The target is a DUF6894 family protein from Phenylobacterium sp., possibly a single domain of it, and the binder is an antibody Fv.

Target: MPKFYFHTQDGHVTHDEDGTILPNLASARREAVRISCQMLRMREDEFWLTRSWQMTVTDEVGLVLFPIDVAAHLSPAVAGTLP

Starting design: VH: QVQLQQSDAELVKPGASVKISCKASGYNFNVLAMHWVKQKPEQGLEWIGYIDLGDGETKYNEKFKGKATLTADKSSSTAYMQLNSLTSEDSAVYFCKMFGNIYWGQGTTLTVSS VL: DIVMTQSQKFMSTSLGNRVSVTCKASQNILTRLAWFQQKPGQSPKTLIYSASTRSSGVPDRFTGSGSGTDFTLTINNVQSEDLAEYFCQQYLIGPRTFGGGTKLEIK

The predicted pose of the binder on its target:
Amino acid sequence: MPKFYFHTQDGHVTHDEDGTILPNLASARREAVRISCQMLRMREDEFWLTRSWQMTVTDEVGLVLFPIDVAAHLSPAVAGTLP
Amino acid sequence: QVQLQQSDAELVKPGASVKISCKASGYNFNVLAMHWVKQKPEQGLEWIGYIDLGDGETKYNEKFKGKATLTADKSSSTAYMQLNSLTSEDSAVYFCKMFGNIYWGQGTTLTVSS
Amino acid sequence: DIVMTQSQKFMSTSLGNRVSVTCKASQNILTRLAWFQQKPGQSPKTLIYSASTRSSGVPDRFTGSGSGTDFTLTINNVQSEDLAEYFCQQYLIGPRTFGGGTKLEIK
């Protein structure tokens, strides 16, 4: 079964060194979302320092399969007007 | 097959610095991080930090910032950990490990004694 | 920091028995958990990663299970060479933290 690596970045890259054995790409996409959600939940305040968080999923040879990008943006209507 | 060979045991005096090496063979040095772990008798294991062997980026456990400095030399496939301002609390066995949770070095015993 | 708790510090069993070592995380770590074996006088050896994936060369009698916060390493048909201390470690988020260890004695 293929092995997938879930690398993360929120200012600095953290490499997934162990990998996760999953049957296919659809499973890897679900796992990527699961990991991303849990890591963001645990880093709620830290996320807002940069308003950006990324995951890059690769195979065993480092081929990038897909990224996940999470970003927050202030609307023009509220930027600079709220305390 | 990956092998991690650490430098020999060290006996040093308080206040000194020491540099422990970990040489990797049988693997692509540029792909992974080298992690360092401290083990004291009866006190378990503590993660010190890692260095990315590809770009030299480091991350440290906050407890070890200022105590430990991690470096690597790509040309010799060797990672280093320098420990500064040694005290008796730094007496321990130190391990390198690679591929996250798969490969461990044999350990380097550090004894800090006057 | 995520605290990893191994509530059993010592366990004793007989050859051929089944024993289970437990590990509890203070927060949900999904399946980002490893188990290590450390025999007296030796460096740790990885048994399990991703909660249930055996490392290469690890006998089938070692199985890992669990997800979230509760994890178990099960050793079936305990052998004399299984005399060791067993540690869990989470690696979801830094700093990576270890459980306090469980020493297995075989009588």

Residues are numbered sequentially along each chain. The structures and effects described here are a model's predictions, unverified by experiment.

The starting design covers two neighbouring surfaces. Heavy His35, Gly100 and Asn101 and light Arg32 and Arg96 make polar contacts with an acidic target loop, Asp16 to Asp18. Light Leu30, Leu92 and Ile93 lie along a target helix bearing Ile35, Met39 and Met42. Each trial modifies the best design so far, called the parent sequence.

## Trial 1

Q: Light Gln27 touches target Met42, light Tyr49 hydrogen-bonds to target Lys3, light Tyr91 rests on target Asp18, and light Arg96 pairs with target Glu17. What does light p.Gln27Leu/p.Tyr49Phe/p.Tyr91Leu/p.Arg96Gln do?

A: Computed binding drops sharply, and no reliable pose emerges. Losing a hydroxyl and a positive charge may cost polar contacts, but the four effects cannot be separated.

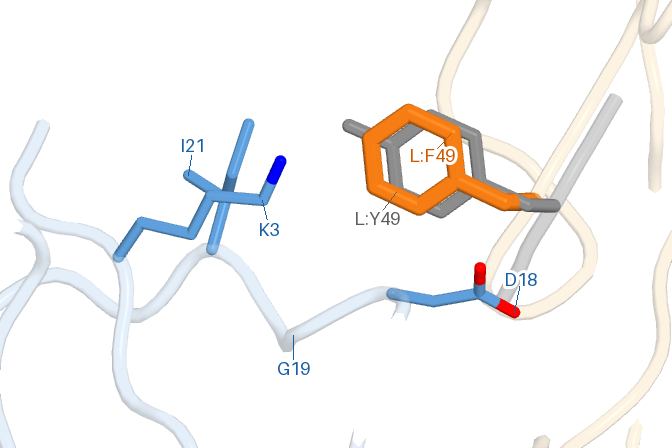
Light p.Tyr49Phe near target Lys3 and Asp18, with the old side chain gray, the new one orange and target residues blue. Dashes in these pictures mark polar contacts in a single prediction; some don't hold up in repeat predictions, and the text doesn't count them.

## Trial 2

Q: Light Arg32 forms a salt bridge with target Asp16. How does light p.Arg32Trp fare?

A: It is a far poorer predicted binder, with no dependable placement. Tryptophan is bulky and neutral, so it probably cannot replace a flexible cation beside a carboxylate.

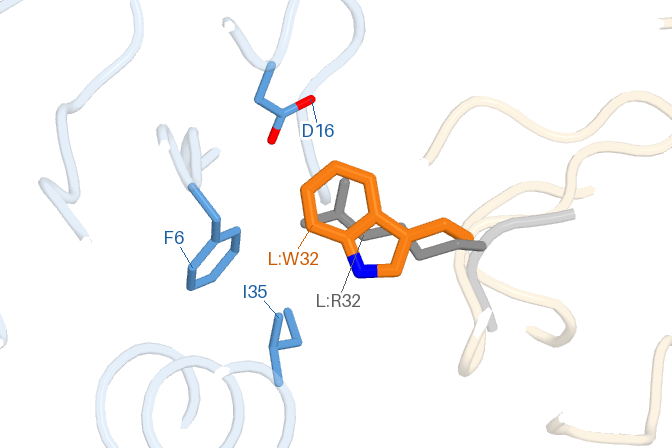
Light p.Arg32Trp with target Phe6, Asp16 and Ile35.

## Trial 3

Q: Heavy Phe99 grazes target Glu17 and Asp18, and the heavy Gly100 backbone bonds to that glutamate. What if heavy p.Phe99Tyr/p.Gly100Asn joins light p.Gln27Tyr/p.Arg32Ile, at the contacts with target Met42 and Asp16?

A: The variant underperforms badly in silico, and its pose is uncertain. Losing the light arginine again could be enough, though crowding in the heavy loop may contribute.

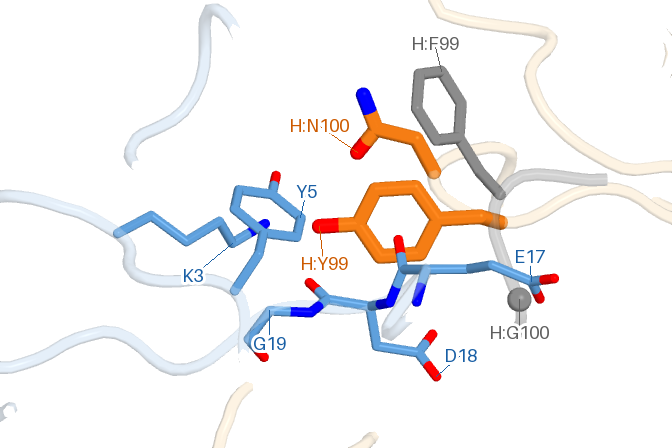
Heavy p.Phe99Tyr/p.Gly100Asn overlaid on the parent's pose near target Glu17 and Asp18.

## Trial 4

Q: Heavy Leu32, in CDR-H1, has no consistent target contact. What comes of heavy p.Leu32Lys?

A: The modelled interaction gets stronger, and this becomes the parent sequence. The contacts do not explain it: the lysine makes no lasting ones, while heavy His35 loses its packing on target Glu17 and heavy Glu57 its bond to target His12. Longer-range attraction to the acidic loop is one possibility.

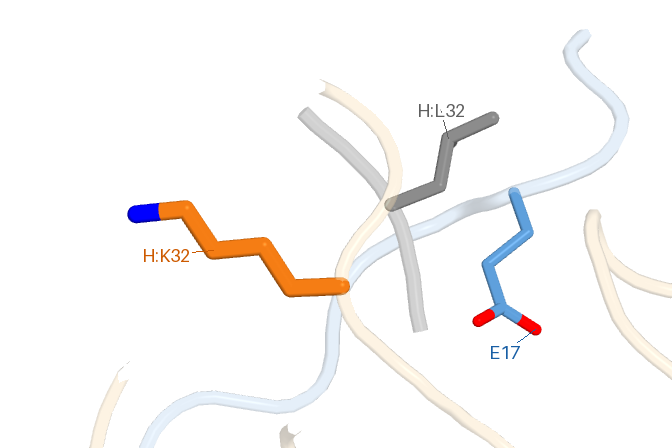
Heavy p.Leu32Lys with target Glu17.

## Trial 5

Q: Heavy Lys59 touches target His12, heavy Phe99 skims the acidic loop, light Ser50 bonds to the target Gly19 backbone, and light Leu92 sits against target Gln38 and Met39. What follows from heavy p.Lys59Val/p.Phe99Val with light p.Ser50Tyr/p.Leu92Tyr?

A: The set is predicted to be strongly deleterious, leaving no credible pose. The two tyrosines may be too large for their sites, though neither is tested alone.

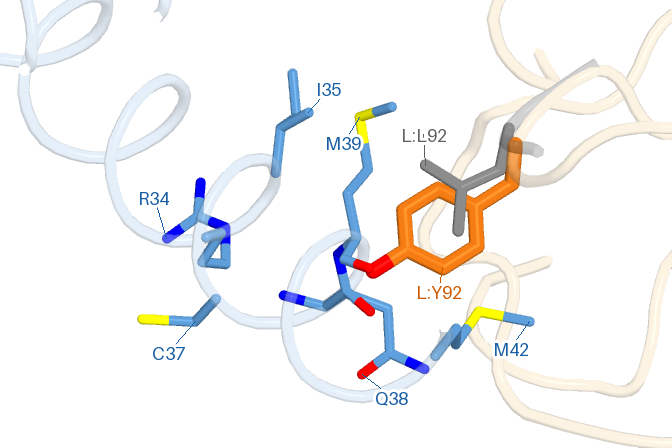
Light p.Leu92Tyr overlaid on the parent's pose near target Ile35, Gln38 and Met39.

## Trial 6

Q: Besides touching target His12, heavy Lys59 lies near the like charge of target Arg43. What does reversing its charge with heavy p.Lys59Asp do?

A: It is predicted to be neutral, so the parent sequence stays. The aspartate finds no stable partner. Relieved repulsion may offset lost packing, or the position may matter little.

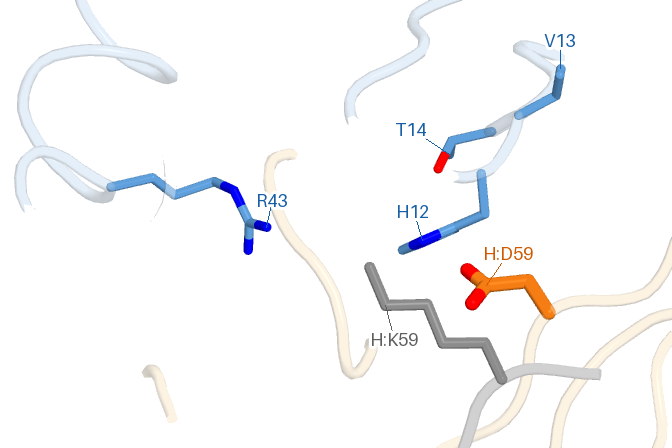
Heavy p.Lys59Asp with target His12, Thr14 and Arg43.

## Trial 7

Q: Heavy Phe99, in CDR-H3, only brushes target Glu17 and Asp18. What happens with heavy p.Phe99Gly?

A: Computed binding goes up, and the substitution is carried forward. The glycine holds no steady contact, but heavy Lys59 gains a hydrogen bond to target Thr14 and light Ile93 reaches target Met39. Heavy Gly100 loses its backbone bond to target Glu17. Removing a large hydrophobic ring beside two carboxylates may let the interface settle.

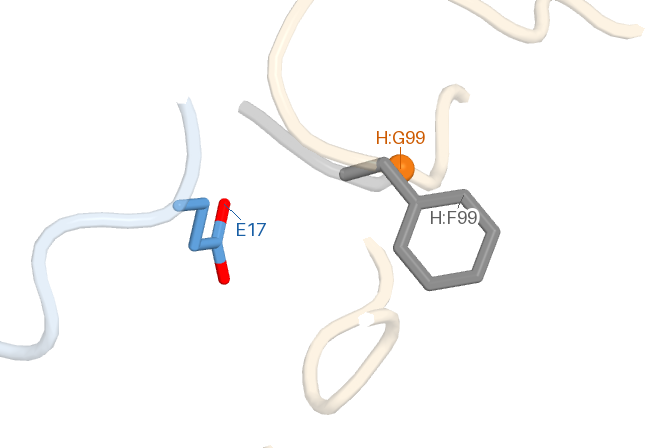
Heavy p.Phe99Gly with target Glu17.

## Trial 8

Q: Heavy Gly100 now just skirts the acidic loop, and the heavy Asn101 backbone bonds to target Asp18. Light Leu30 lies on target Arg34, Ile35 and Gln38, and light Leu92 on target Met39. How does heavy p.Gly100Gln/p.Asn101Ser with light p.Leu30Ile/p.Leu92Val compare?

A: The modelled interaction gets much weaker, with no trustworthy pose. Valine may fall short of the helix, or glutamine may distort the heavy loop; no single cause is isolated.

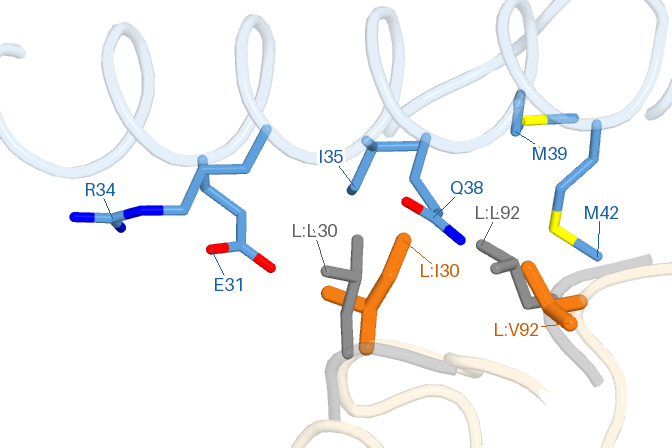
Light p.Leu30Ile/p.Leu92Val overlaid on the parent's pose near target Arg34, Ile35, Gln38 and Met39.

## Trial 9

Q: In CDR-H2, heavy Asp52 grazes target His15, while heavy Gly54 and Glu57 have no regular partners. Light Leu30 still lies on the helix. What does heavy p.Asp52Tyr/p.Gly54Lys/p.Glu57Lys with light p.Leu30Ile do?

A: It outperforms the parent sequence in silico and replaces it. Heavy Tyr52 packs against target His15 and hydrogen-bonds to its backbone. Heavy Val31 also meets that histidine, heavy Lys32 bonds to the target Glu17 backbone, and the heavy Ala33 backbone bonds to the same residue. Light Ile30 keeps target Arg34 and Ile35 but not Gln38. The heavy Lys59 bond to target Thr14 and light Tyr49 packing on target Lys3 disappear.

The new lysines make no lasting contacts, though a more positive charge may suit the acidic loop. The tyrosine is a plausible contributor, but the credit belongs to the set.

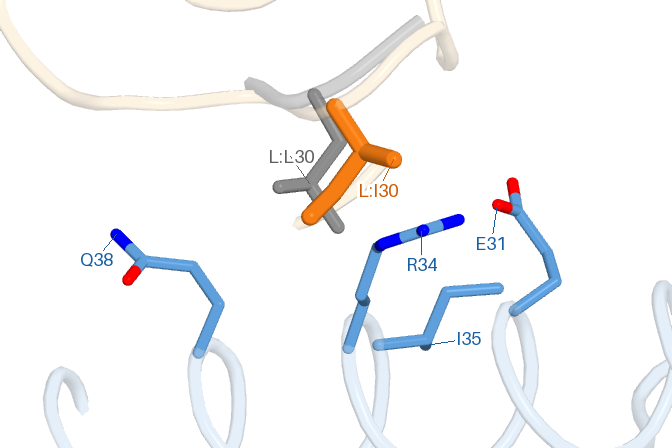
Light p.Leu30Ile with target Arg34, Ile35 and Gln38.

## Trial 10

Q: Light Leu92, in CDR-L3, nestles against target Gln38 and Met39. What is the effect of light p.Leu92Ala?

A: Computed binding falls steeply, and the model cannot place the binder with confidence. A methyl group probably cannot fill the space that leucine occupies against the helix.

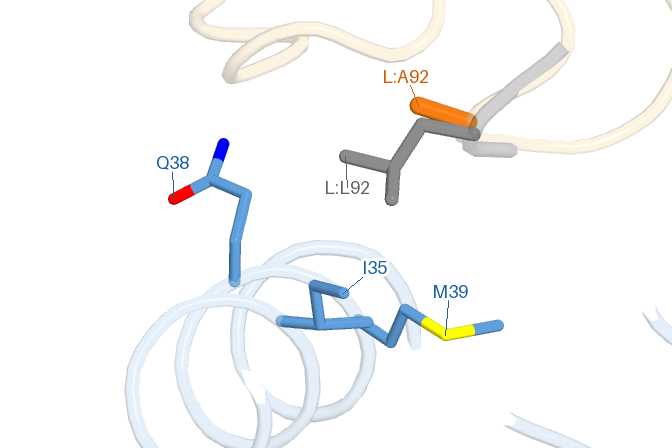
Light p.Leu92Ala overlaid on the parent's pose near target Ile35, Gln38 and Met39.

## Trial 11

Q: Light Arg32 now pairs with target Glu31, bonds to target Thr20 and leans on target Ile35. Heavy Tyr52 holds target His15, while heavy Gly99 and light Tyr91 brush the acidic loop. What about heavy p.Tyr52Gly/p.Gly99Glu with light p.Arg32Ser/p.Tyr91Glu?

A: This is a much poorer predicted binder, lacking a settled pose. It removes two well-connected side chains and puts two negative charges near target Glu17 and Asp18, any of which could hurt.

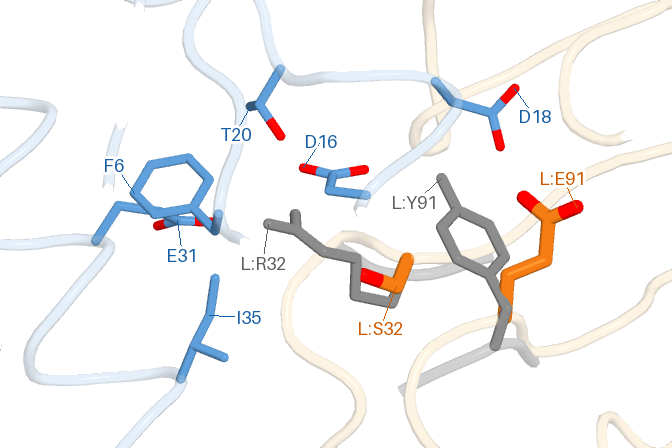
Light p.Arg32Ser/p.Tyr91Glu overlaid on the parent's pose near target Asp18, Thr20, Glu31 and Ile35.

## Trial 12

Q: Light Thr31 makes only glancing contact with target Glu31. What does light p.Thr31Ile change?

A: Computed binding holds level, and the substitution is not kept. The isoleucine only grazes target Thr20 and Glu31, and heavy Val31 slips off target His15. This position seems too peripheral for extra hydrophobic surface to count.

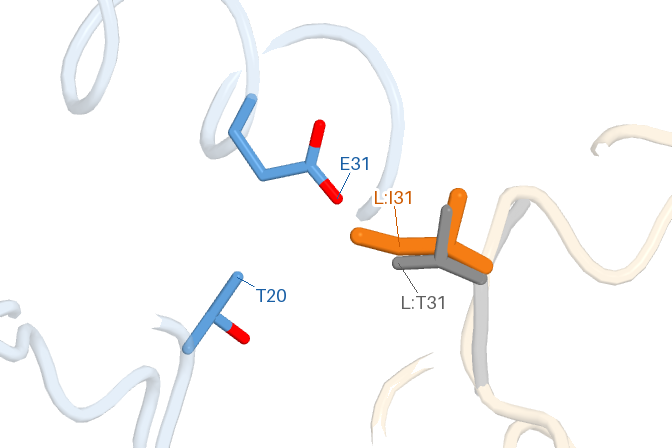
Light p.Thr31Ile with target Thr20 and Glu31.

## Trial 13

Q: Heavy Ala33 hydrogen-bonds through its backbone to target Glu17. How does heavy p.Ala33Phe perform?

A: It underperforms in silico and is set aside. The ring packs on target His15 and Glu17, but the hydrogen bonds from heavy positions 32, 33 and 52 vanish, as does heavy Val31 packing. The added bulk likely holds the target loop away from its partners.

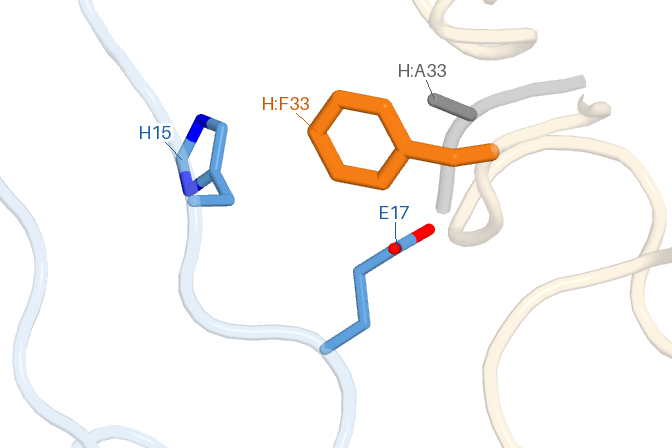
Heavy p.Ala33Phe with target His15 and Glu17.

## Trial 14

Q: Heavy Tyr50 lightly touches target His12, Val13 and Thr14. What results from heavy p.Tyr50Phe?

A: The modelled interaction is about as strong as before, so the parent sequence stands. The phenylalanine skims only target Thr14, and heavy Val31 loses target His15. The hydroxyl appears dispensable.

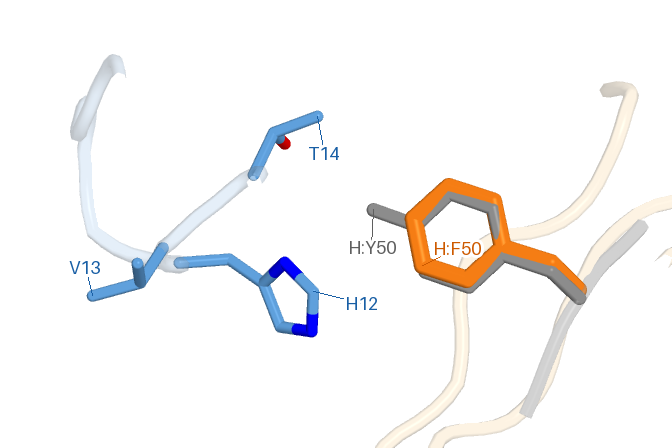
Heavy p.Tyr50Phe with target His12, Val13 and Thr14.

## Trial 15

Q: The parent sequence still has light Leu92 against target Gln38 and Met39. What does light p.Leu92Gly do?

A: It is predicted to be highly deleterious, and no convincing pose forms. As with alanine, lost packing is the likely cause, perhaps compounded by a floppier loop.

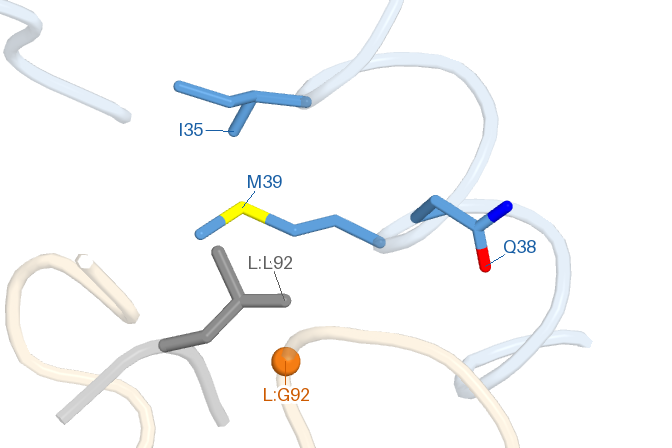
Light p.Leu92Gly overlaid on the parent's pose near target Ile35, Gln38 and Met39.

## The resulting design

The best design comes from trial 9 and is a far better predicted binder than the start, with a confidently modelled interface. It carries heavy p.Leu32Lys/p.Asp52Tyr/p.Gly54Lys/p.Glu57Lys/p.Phe99Gly and light p.Leu30Ile.

Final design: VH: QVQLQQSDAELVKPGASVKISCKASGYNFNVKAMHWVKQKPEQGLEWIGYIYLKDGKTKYNEKFKGKATLTADKSSSTAYMQLNSLTSEDSAVYFCKMGGNIYWGQGTTLTVSS VL: DIVMTQSQKFMSTSLGNRVSVTCKASQNIITRLAWFQQKPGQSPKTLIYSASTRSSGVPDRFTGSGSGTDFTLTINNVQSEDLAEYFCQQYLIGPRTFGGGTKLEIK

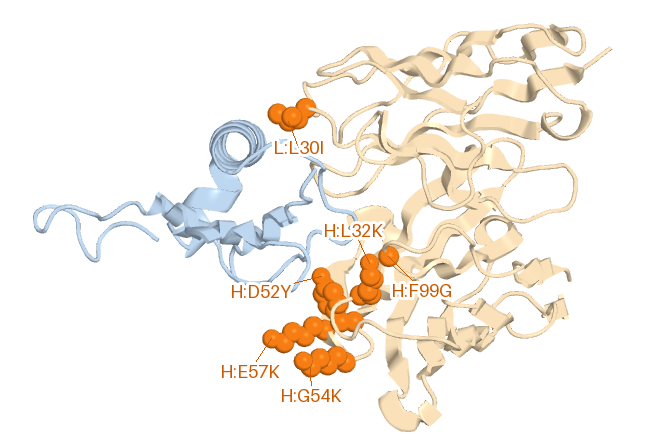
The whole final complex, with the target pale blue, the binder pale orange and side chains that differ from the start as orange spheres.

## What this target wants

Along the target helix, the predictions favor aliphatic packing: leucine at light 92 against Gln38 and Met39, isoleucine at light 93 against Met39 and Met42, and isoleucine or leucine at light 30 against Arg34 and Ile35. They also favor arginine at light 32, within reach of a target carboxylate.

At the target's His15 to Asp18 loop, they favor hydrogen bonding and room to approach: lysine at heavy 32, small alanine at heavy 33 and glycine at heavy 99, with heavy His35 bonding to target Glu17. Tyrosine at heavy 52 and lysines at heavy 54 and 57 are supported only as part of a group. Heavy 50, heavy 59 and light 31 tolerate the single substitutions tried.

The predictions argue against shrinking light Leu92, replacing light Arg32, putting a bulky ring at heavy 33 and, less certainly, adding negative charge beside the acidic loop.